# Designing a nanobody against RraB

The target is RraB, a protein inhibitor of ribonuclease E, from Alphaproteobacteria. Its site spans the face of a β-sheet and the adjoining loops, including the C-terminal tail.

Target sequence: MSLYDENEEVLRRMAAAGDDLGRPRPMDFSHLFPTREGAIAFARRVDAEGFTPVVRPYDKPGLPFDVTVTTAPMLPTCANVTATEQRLATLAAEQGGRPDGWGCFEA

Starting nanobody: QVQLQESGGGLVQAGGSLRLSCAASAALSSFKIMGWYRQAPGKERAAAAAASVAGNTYAADSVKGRFTISRDNAKNTVYLQMNSLKPEDTAVYYCAATRDWSGPFDYWGQGTQVTVSS

The two are predicted to dock like this:
Amino acid sequence: MSLYDENEEVLRRMAAAGDDLGRPRPMDFSHLFPTREGAIAFARRVDAEGFTPVVRPYDKPGLPFDVTVTTAPMLPTCANVTATEQRLATLAAEQGGRPDGWGCFEA
Amino acid sequence: QVQLQESGGGLVQAGGSLRLSCAASAALSSFKIMGWYRQAPGKERAAAAAASVAGNTYAADSVKGRFTISRDNAKNTVYLQMNSLKPEDTAVYYCAATRDWSGPFDYWGQGTQVTVSS
């Protein structure tokens, strides 16, 4: 199952639960890192692109740092979510990080 | 095993305030979302307020402007400040948390009763 197909299923479940996906909202994307330095470098990079990062300790051996990135309000289309997730995953990978899912609240 | 323990419920007159506390046995940063659900008599349990690990917040329309979620990371405690309480806010309030963005909430407290008298 592709990342697009996984995200489409999640968005379909949100809509079925009553979320109006035509309404923009901030979205959170999480990433885990093996080093503090890599997490901070990723955070600086995404901040420069207009995202809002928060670096936090995370209780996972080998990946003890979380950077959760909040977007400006965006339409949660499958194309937008997948493109954002892929962009952030590429930037995280440059610092040894990997994605850890995404979420949002209904608008 | 994560445990969530609510406190601060009780009886209050309409227009009053209460602050609910939820003490977690793990660091709050280990959860993607923490929040408060409530179940009024004869109704389904519904989200009242929630916060993401990044500080994004949610409040149901019925409580927006009156309820505020906050946290004290040093005490591993999440709070729900409830102002301008109405009889319709009468419910059992549950603290809930999840480590995953897209799954069901993994952890639930036992609930604390809030009763708002007219």

The nanobody is numbered sequentially, without an antibody numbering scheme. All structures and binding effects described here are computed predictions, and none has been measured.

Initially, the binder's CDR1 lies near target Arg56, CDR2 runs from target Asp28 to Phe105, and Trp101 of CDR3 rests across the sheet. Each candidate is compared with the baseline, the best design up to that point.

## 1. CDR2 positions 52 and 58

Editing binder Ser52 to Phe and Tyr58 to Arg is strongly disfavored by the calculation. In the baseline, serine hydrogen-bonds to target Asp28, tyrosine hydrogen-bonds to target Glu106, and both touch target Phe105. The candidate cannot be placed reliably. Phenylalanine lacks serine's hydroxyl and needs more room, but either edit could be responsible.

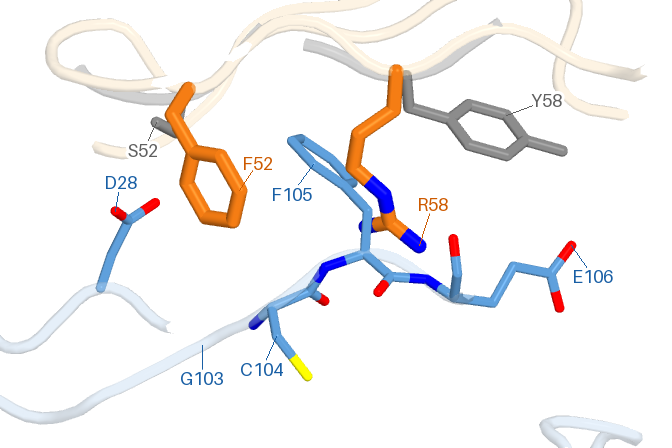
Ser52 to Phe and Tyr58 to Arg are laid onto the earlier pose near target Asp28, Phe105 and Glu106, with old side chains gray, new ones orange and target residues blue. Here and below, any dashes link polar atoms that lie close in one sampled model; the description keeps to bonds found in a majority of the models.

## 2. CDR2 position 56

With binder Asn56 changed to Thr, predicted affinity is essentially unchanged. Threonine retains the contact with target Phe105 and adds a hydrogen bond to target Asp28. Either small polar residue seems to fit, and asparagine stays.

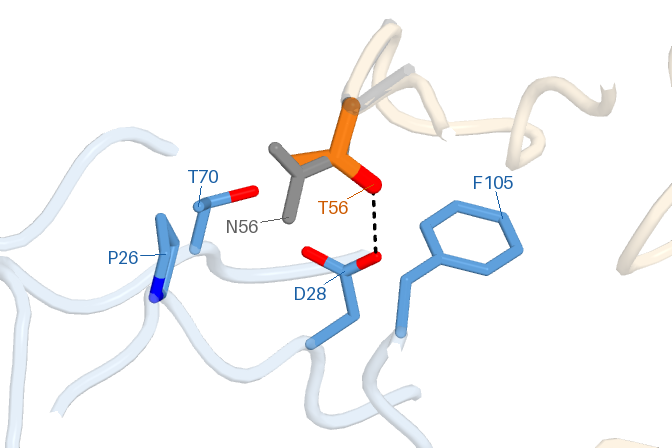
Asn56 to Thr is shown with target Pro26, Asp28, Thr70 and Phe105.

## 3. CDR2 positions 50, 51 and 56

When binder Ala50 goes to Tyr, Ala51 to Phe and Asn56 to Arg, the modelled interface deteriorates sharply. Ala50 and Asn56 originally lie against target Phe105, which Ala51 only grazes. Three larger side chains may crowd that ring, although no dependable pose emerges to confirm this.

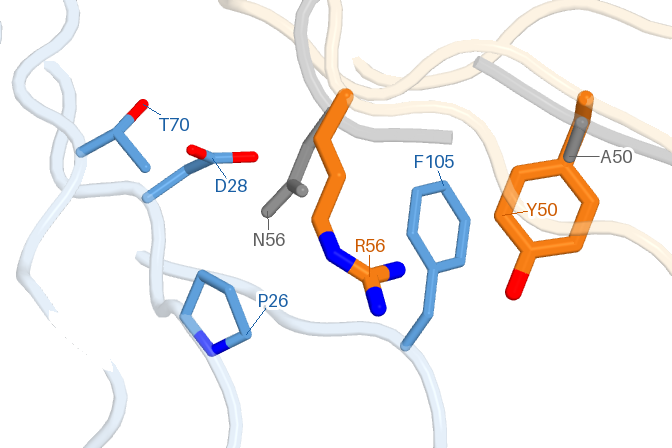
Asn56 to Arg and Ala50 to Tyr are laid onto the earlier pose beside target Asp28 and Phe105.

## 4. Positions 52, 53 and 99

The binder edits Ser52 to Gly, Val53 to Ala and Arg99 to Thr make predicted binding much weaker. They remove the hydroxyl that bonds to target Asp28, trim the valine lying against target Arg56 and Thr68, and shorten an arginine that skims target Tyr58. The resulting pose is uncertain, so lost bonding and packing are only plausible causes.

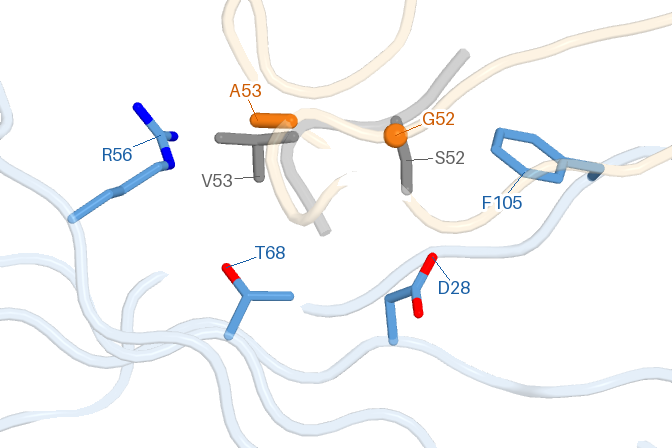
Val53 to Ala and Ser52 to Gly appear with target Asp28, Arg56, Thr68 and Phe105.

## 5. CDR3 position 102

Changing binder Ser102 to Asn increases predicted affinity. Serine has no persistent contact, whereas the longer amide reaches target Val10 and hydrogen-bonds to the backbone of target Trp102. This apparently outweighs the loss of packing between binder Trp101 and target Ser30. The candidate becomes the baseline.

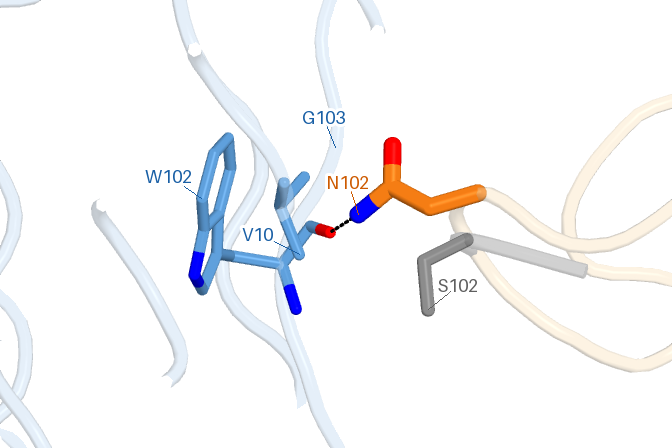
Ser102 to Asn is shown beside target Val10, Trp102 and Gly103.

## 6. CDR2 position 58

Replacing binder Tyr58 with Met makes predicted binding weaker. Methionine still meets target Phe105 but loses both the packing and the hydrogen bond with target Glu106. In this baseline, it seems to fill the space without supplying tyrosine's polar interaction, and tyrosine is retained.

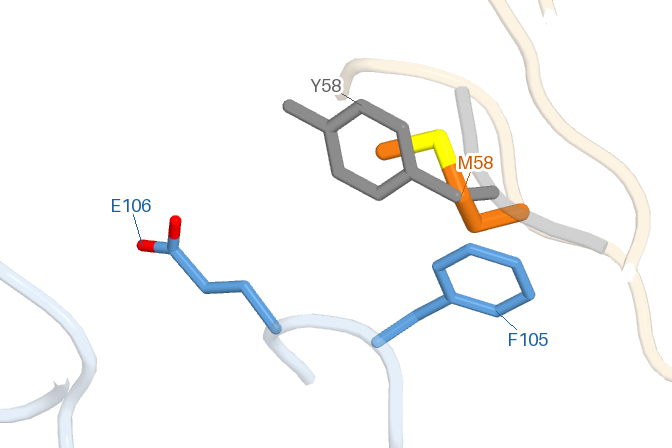
Tyr58 to Met is shown with target Phe105 and Glu106.

## 7. CDR1 positions 29 and 30

Binder Ser29 to Phe, together with Ser30 to Asn, improves the modelled interface. Position 29 moves from target Arg56 to Asp59. Position 30, previously without a stable contact, now lies against target Arg56 and Tyr58 and hydrogen-bonds to Arg56 and the Pro57 backbone, as suits an amide that can both donate and accept.

Nearby, binder Lys32 gains a salt bridge to target Asp66, binder Leu28 meets target Pro57, and the backbone of binder Asn73 bonds to target Arg56. The edits share the credit, and both enter the baseline.

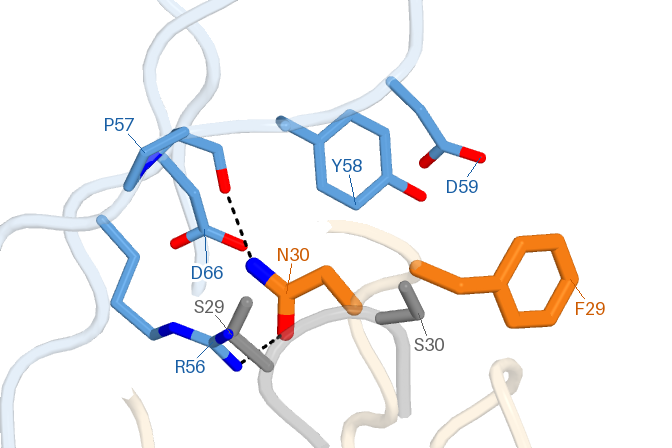
Ser30 to Asn and Ser29 to Phe appear with target Arg56, Pro57, Tyr58 and Asp59.

## 8. CDR2 position 50

Binder Ala50 to Val leaves predicted affinity about level. Both residues contact target Phe105, suggesting that a little more hydrocarbon fits here without adding much. The baseline keeps alanine.

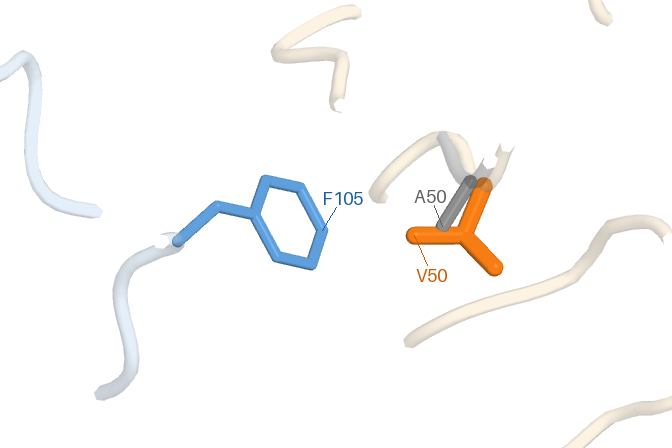
Ala50 to Val is shown beside target Phe105.

## 9. Positions 30, 33 and 50

For binder Asn30 to Asp, Ile33 to Met and Ala50 to Tyr, predicted affinity decreases greatly. Aspartate gives up the bonds to target Arg56 and Pro57 and instead bonds to the backbone of target Asp59, bringing two negative charges close. Methionine and tyrosine preserve contact with target Phe105, but binder Ala54 leaves target Thr68. Repulsion and crowding may both contribute.

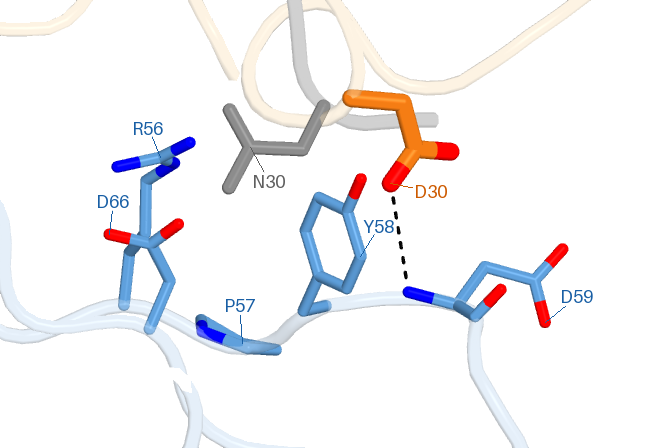
Asn30 to Asp appears with target Arg56, Pro57, Tyr58 and Asp59.

## 10. Positions 27, 51 and 52

The calculation heavily disfavors binder Ala27 to Val, Ala51 to Asp and Ser52 to Arg. In the baseline, the alanines only brush target Arg56 and Phe105, respectively, while serine bonds to target Asp28. Arginine could in principle pair with that aspartate, but no trustworthy pose is found and the cause remains unresolved.

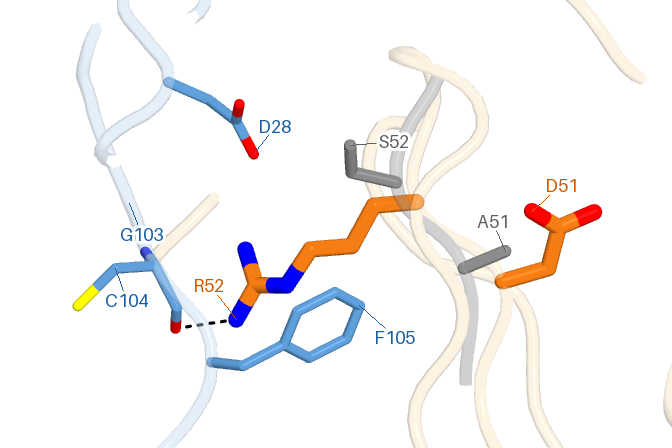
Ser52 to Arg and Ala51 to Asp are shown near target Asp28, Cys104 and Phe105.

## 11. Positions 55 and 100

Predicted binding is much the same after binder Gly55 to Asp and Asp100 to Glu. Position 55 begins to touch target Thr52 and bonds through its backbone to target Thr70, while position 100 still has no lasting contact. Losses elsewhere, including binder Tyr58's packing with target Glu106, may cancel the gains. Neither edit is kept.

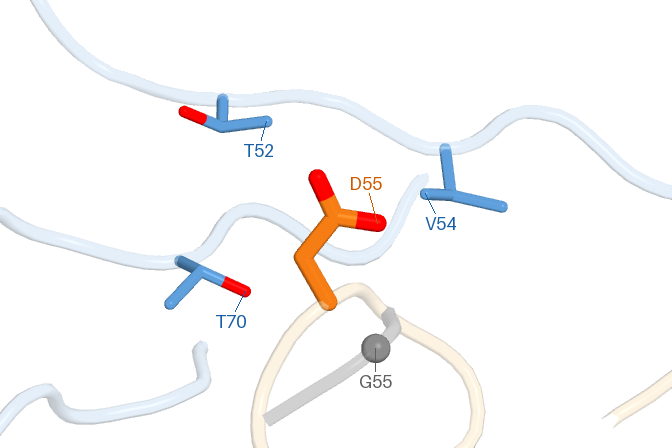
Gly55 to Asp is shown with target Thr52, Val54 and Thr70.

## 12. Positions 28 and 52

With binder Leu28 to Val and Ser52 to Lys, the modelled interface deteriorates markedly. Position 28 shifts from target Pro57 to Asp59. Lysine forms a salt bridge with target Asp28 and still touches Phe105, yet binder Asn30, Ala54 and Asn56 lose contacts with target Pro57, Thr68 and Pro26, respectively. The long side chain may displace its neighbors, though its effect is not isolated.

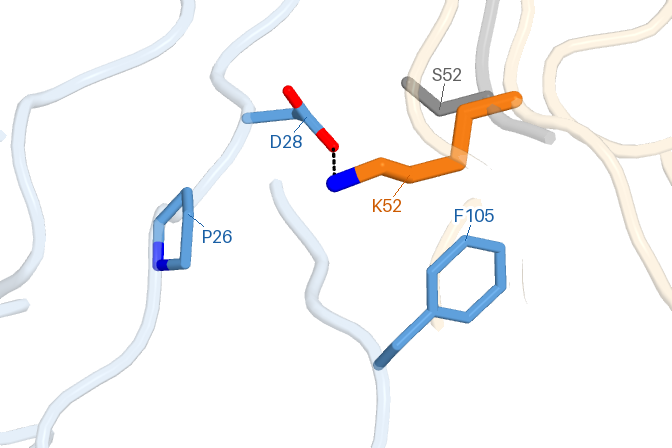
Ser52 to Lys appears with target Pro26, Asp28 and Phe105.

## 13. Positions 54 and 101

Binder Ala54 to Met and Trp101 to Tyr produce no clear change in predicted affinity. Methionine keeps target Val54 and Thr68 and extends to Asp28, Val69 and Thr70. Tyrosine preserves the hydrogen bond to target Ser30 and most of the aromatic packing, but loses Thr68. Binder Lys32 also loses its salt bridge to target Asp66. Gains and losses may balance, and the baseline stands.

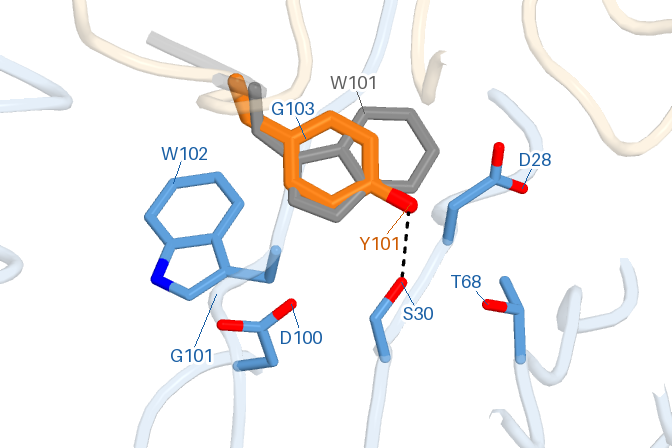
Trp101 to Tyr is shown with target Asp28, Ser30, Thr68 and Gly101 through Gly103.

## 14. Positions 33, 58 and 105

Editing binder Ile33 to Val, Tyr58 to Gly and Phe105 to Pro makes predicted binding stronger. Valine maintains contact with target Phe105, while glycine scarcely reaches it and leaves target Glu106. Binder position 105 has no regular contact before or after.

Binder Asn30, Lys32 and Asn56 gain packing with target Pro57, Ser30 and Thr70, respectively, although some other contacts lapse. Smaller side chains may let the loops settle differently, but the contacts do not single out a cause. All three edits join the baseline.

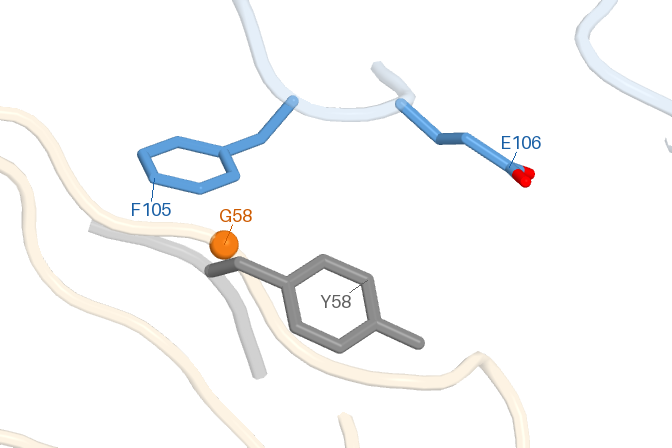
Tyr58 to Gly is shown beside target Phe105 and Glu106.

## 15. Positions 33, 52 and 102

Predicted affinity decreases steeply with binder Val33 to Ile, Ser52 to Arg and Asn102 to Arg. Position 33 loses target Phe105, and Arg52 lies against target Cys104 and Phe105 without bonding to Asp28. Arg102 keeps the bond to the target Trp102 backbone and touches Val10. Since isoleucine reached target Phe105 in earlier designs, Arg52 is the likelier source of disruption.

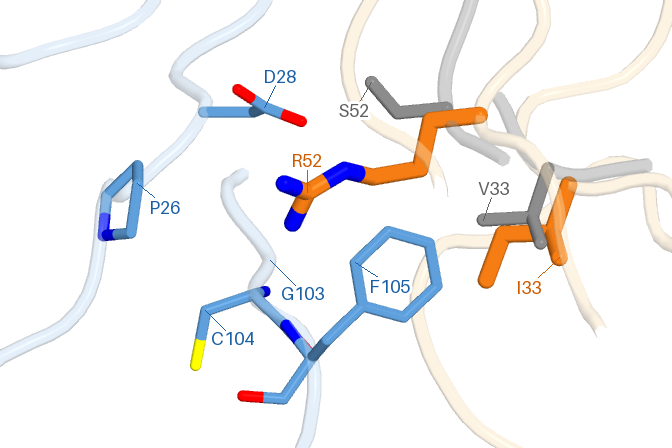
Ser52 to Arg and Val33 to Ile appear with target Asp28, Cys104 and Phe105.

## 16. CDR2 position 54

Binder Ala54 to His is strongly disfavored by the calculation. Histidine keeps target Val54 but trades Thr68 for Thr52 and Thr70. Binder Asn30 loses target Arg56, and binder Lys32 loses its salt bridge to target Asp66. Because flexible methionine was tolerated alongside another edit, the rigid, polar ring may matter more than size alone.

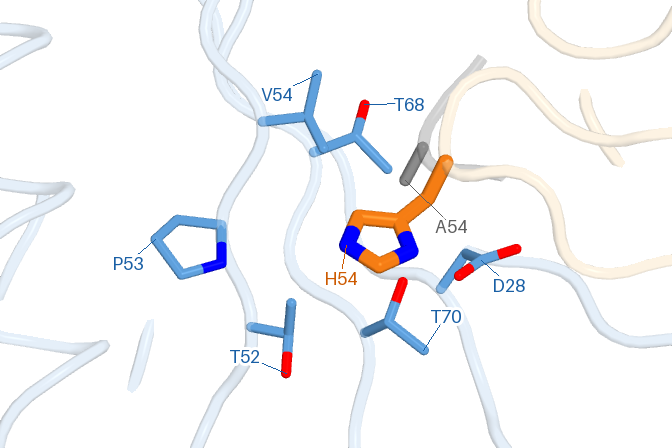
Ala54 to His is shown with target Thr52, Val54, Thr68 and Thr70.

## 17. CDR2 position 58

Changing binder Gly58 to His makes predicted binding far weaker. Histidine contacts target Phe105 and Glu106 and bonds to the Glu106 backbone. However, binder Asn30 and Asn56 lose packing with target Pro57 and Asp28, and binder Lys64 loses its bond to the target Ala107 backbone. Filling this space seems to disturb the arrangement adopted with glycine.

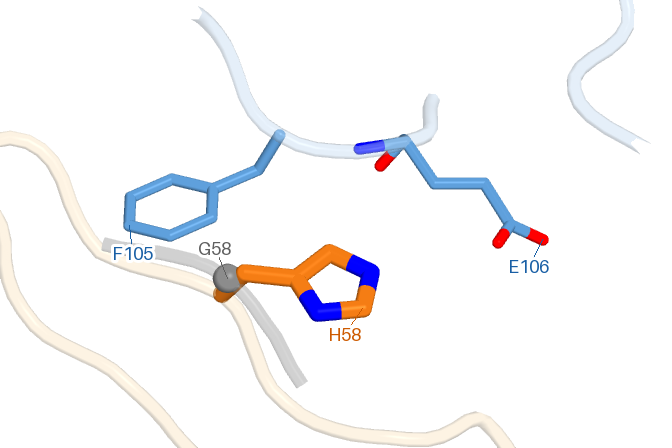
Gly58 to His appears beside target Phe105 and Glu106.

## What the target wants from a binder

The best design is candidate 14, which the calculation greatly favors over the start and models with a confident interface. It carries binder Phe29, Asn30, Val33, Gly58, Asn102 and Pro105.

Final nanobody: QVQLQESGGGLVQAGGSLRLSCAASAALFNFKVMGWYRQAPGKERAAAAAASVAGNTGAADSVKGRFTISRDNAKNTVYLQMNSLKPEDTAVYYCAATRDWNGPPDYWGQGTQVTVSS

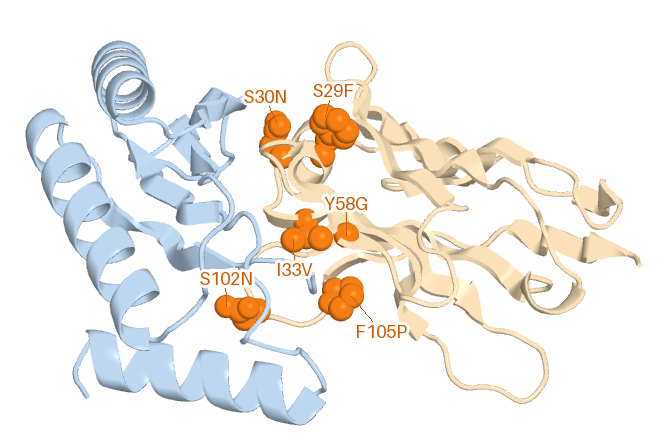
The final complex shows the target in pale blue, the binder in pale orange and side chains that differ from the start as orange spheres.

The predictions favor compact binder residues around target Phe105: valine at 33, alanine or valine at 50, serine at 52 and asparagine or threonine at 56. Ser52 also bonds to target Asp28, and every candidate replacing it is strongly disfavored, though always with other edits present. Glycine suits binder position 58 in the company of Val33 and Pro105.

Across the sheet, the favored design sets binder Val53 and Ala54 against target Thr68 and pairs binder Lys32 with target Asp66 and Asp100. Binder position 101 takes an aromatic residue able to bond to target Ser30. At the edges, neutral amides at binder positions 30 and 102 bond to target Arg56 and the Trp102 backbone, respectively.

The predictions argue against histidine at binder positions 54 and 58 and methionine in place of Tyr58. Less directly, they discourage bulky residues at 50 and 52 and a negative charge at 30. A new contact is of little predicted value when it costs established ones elsewhere.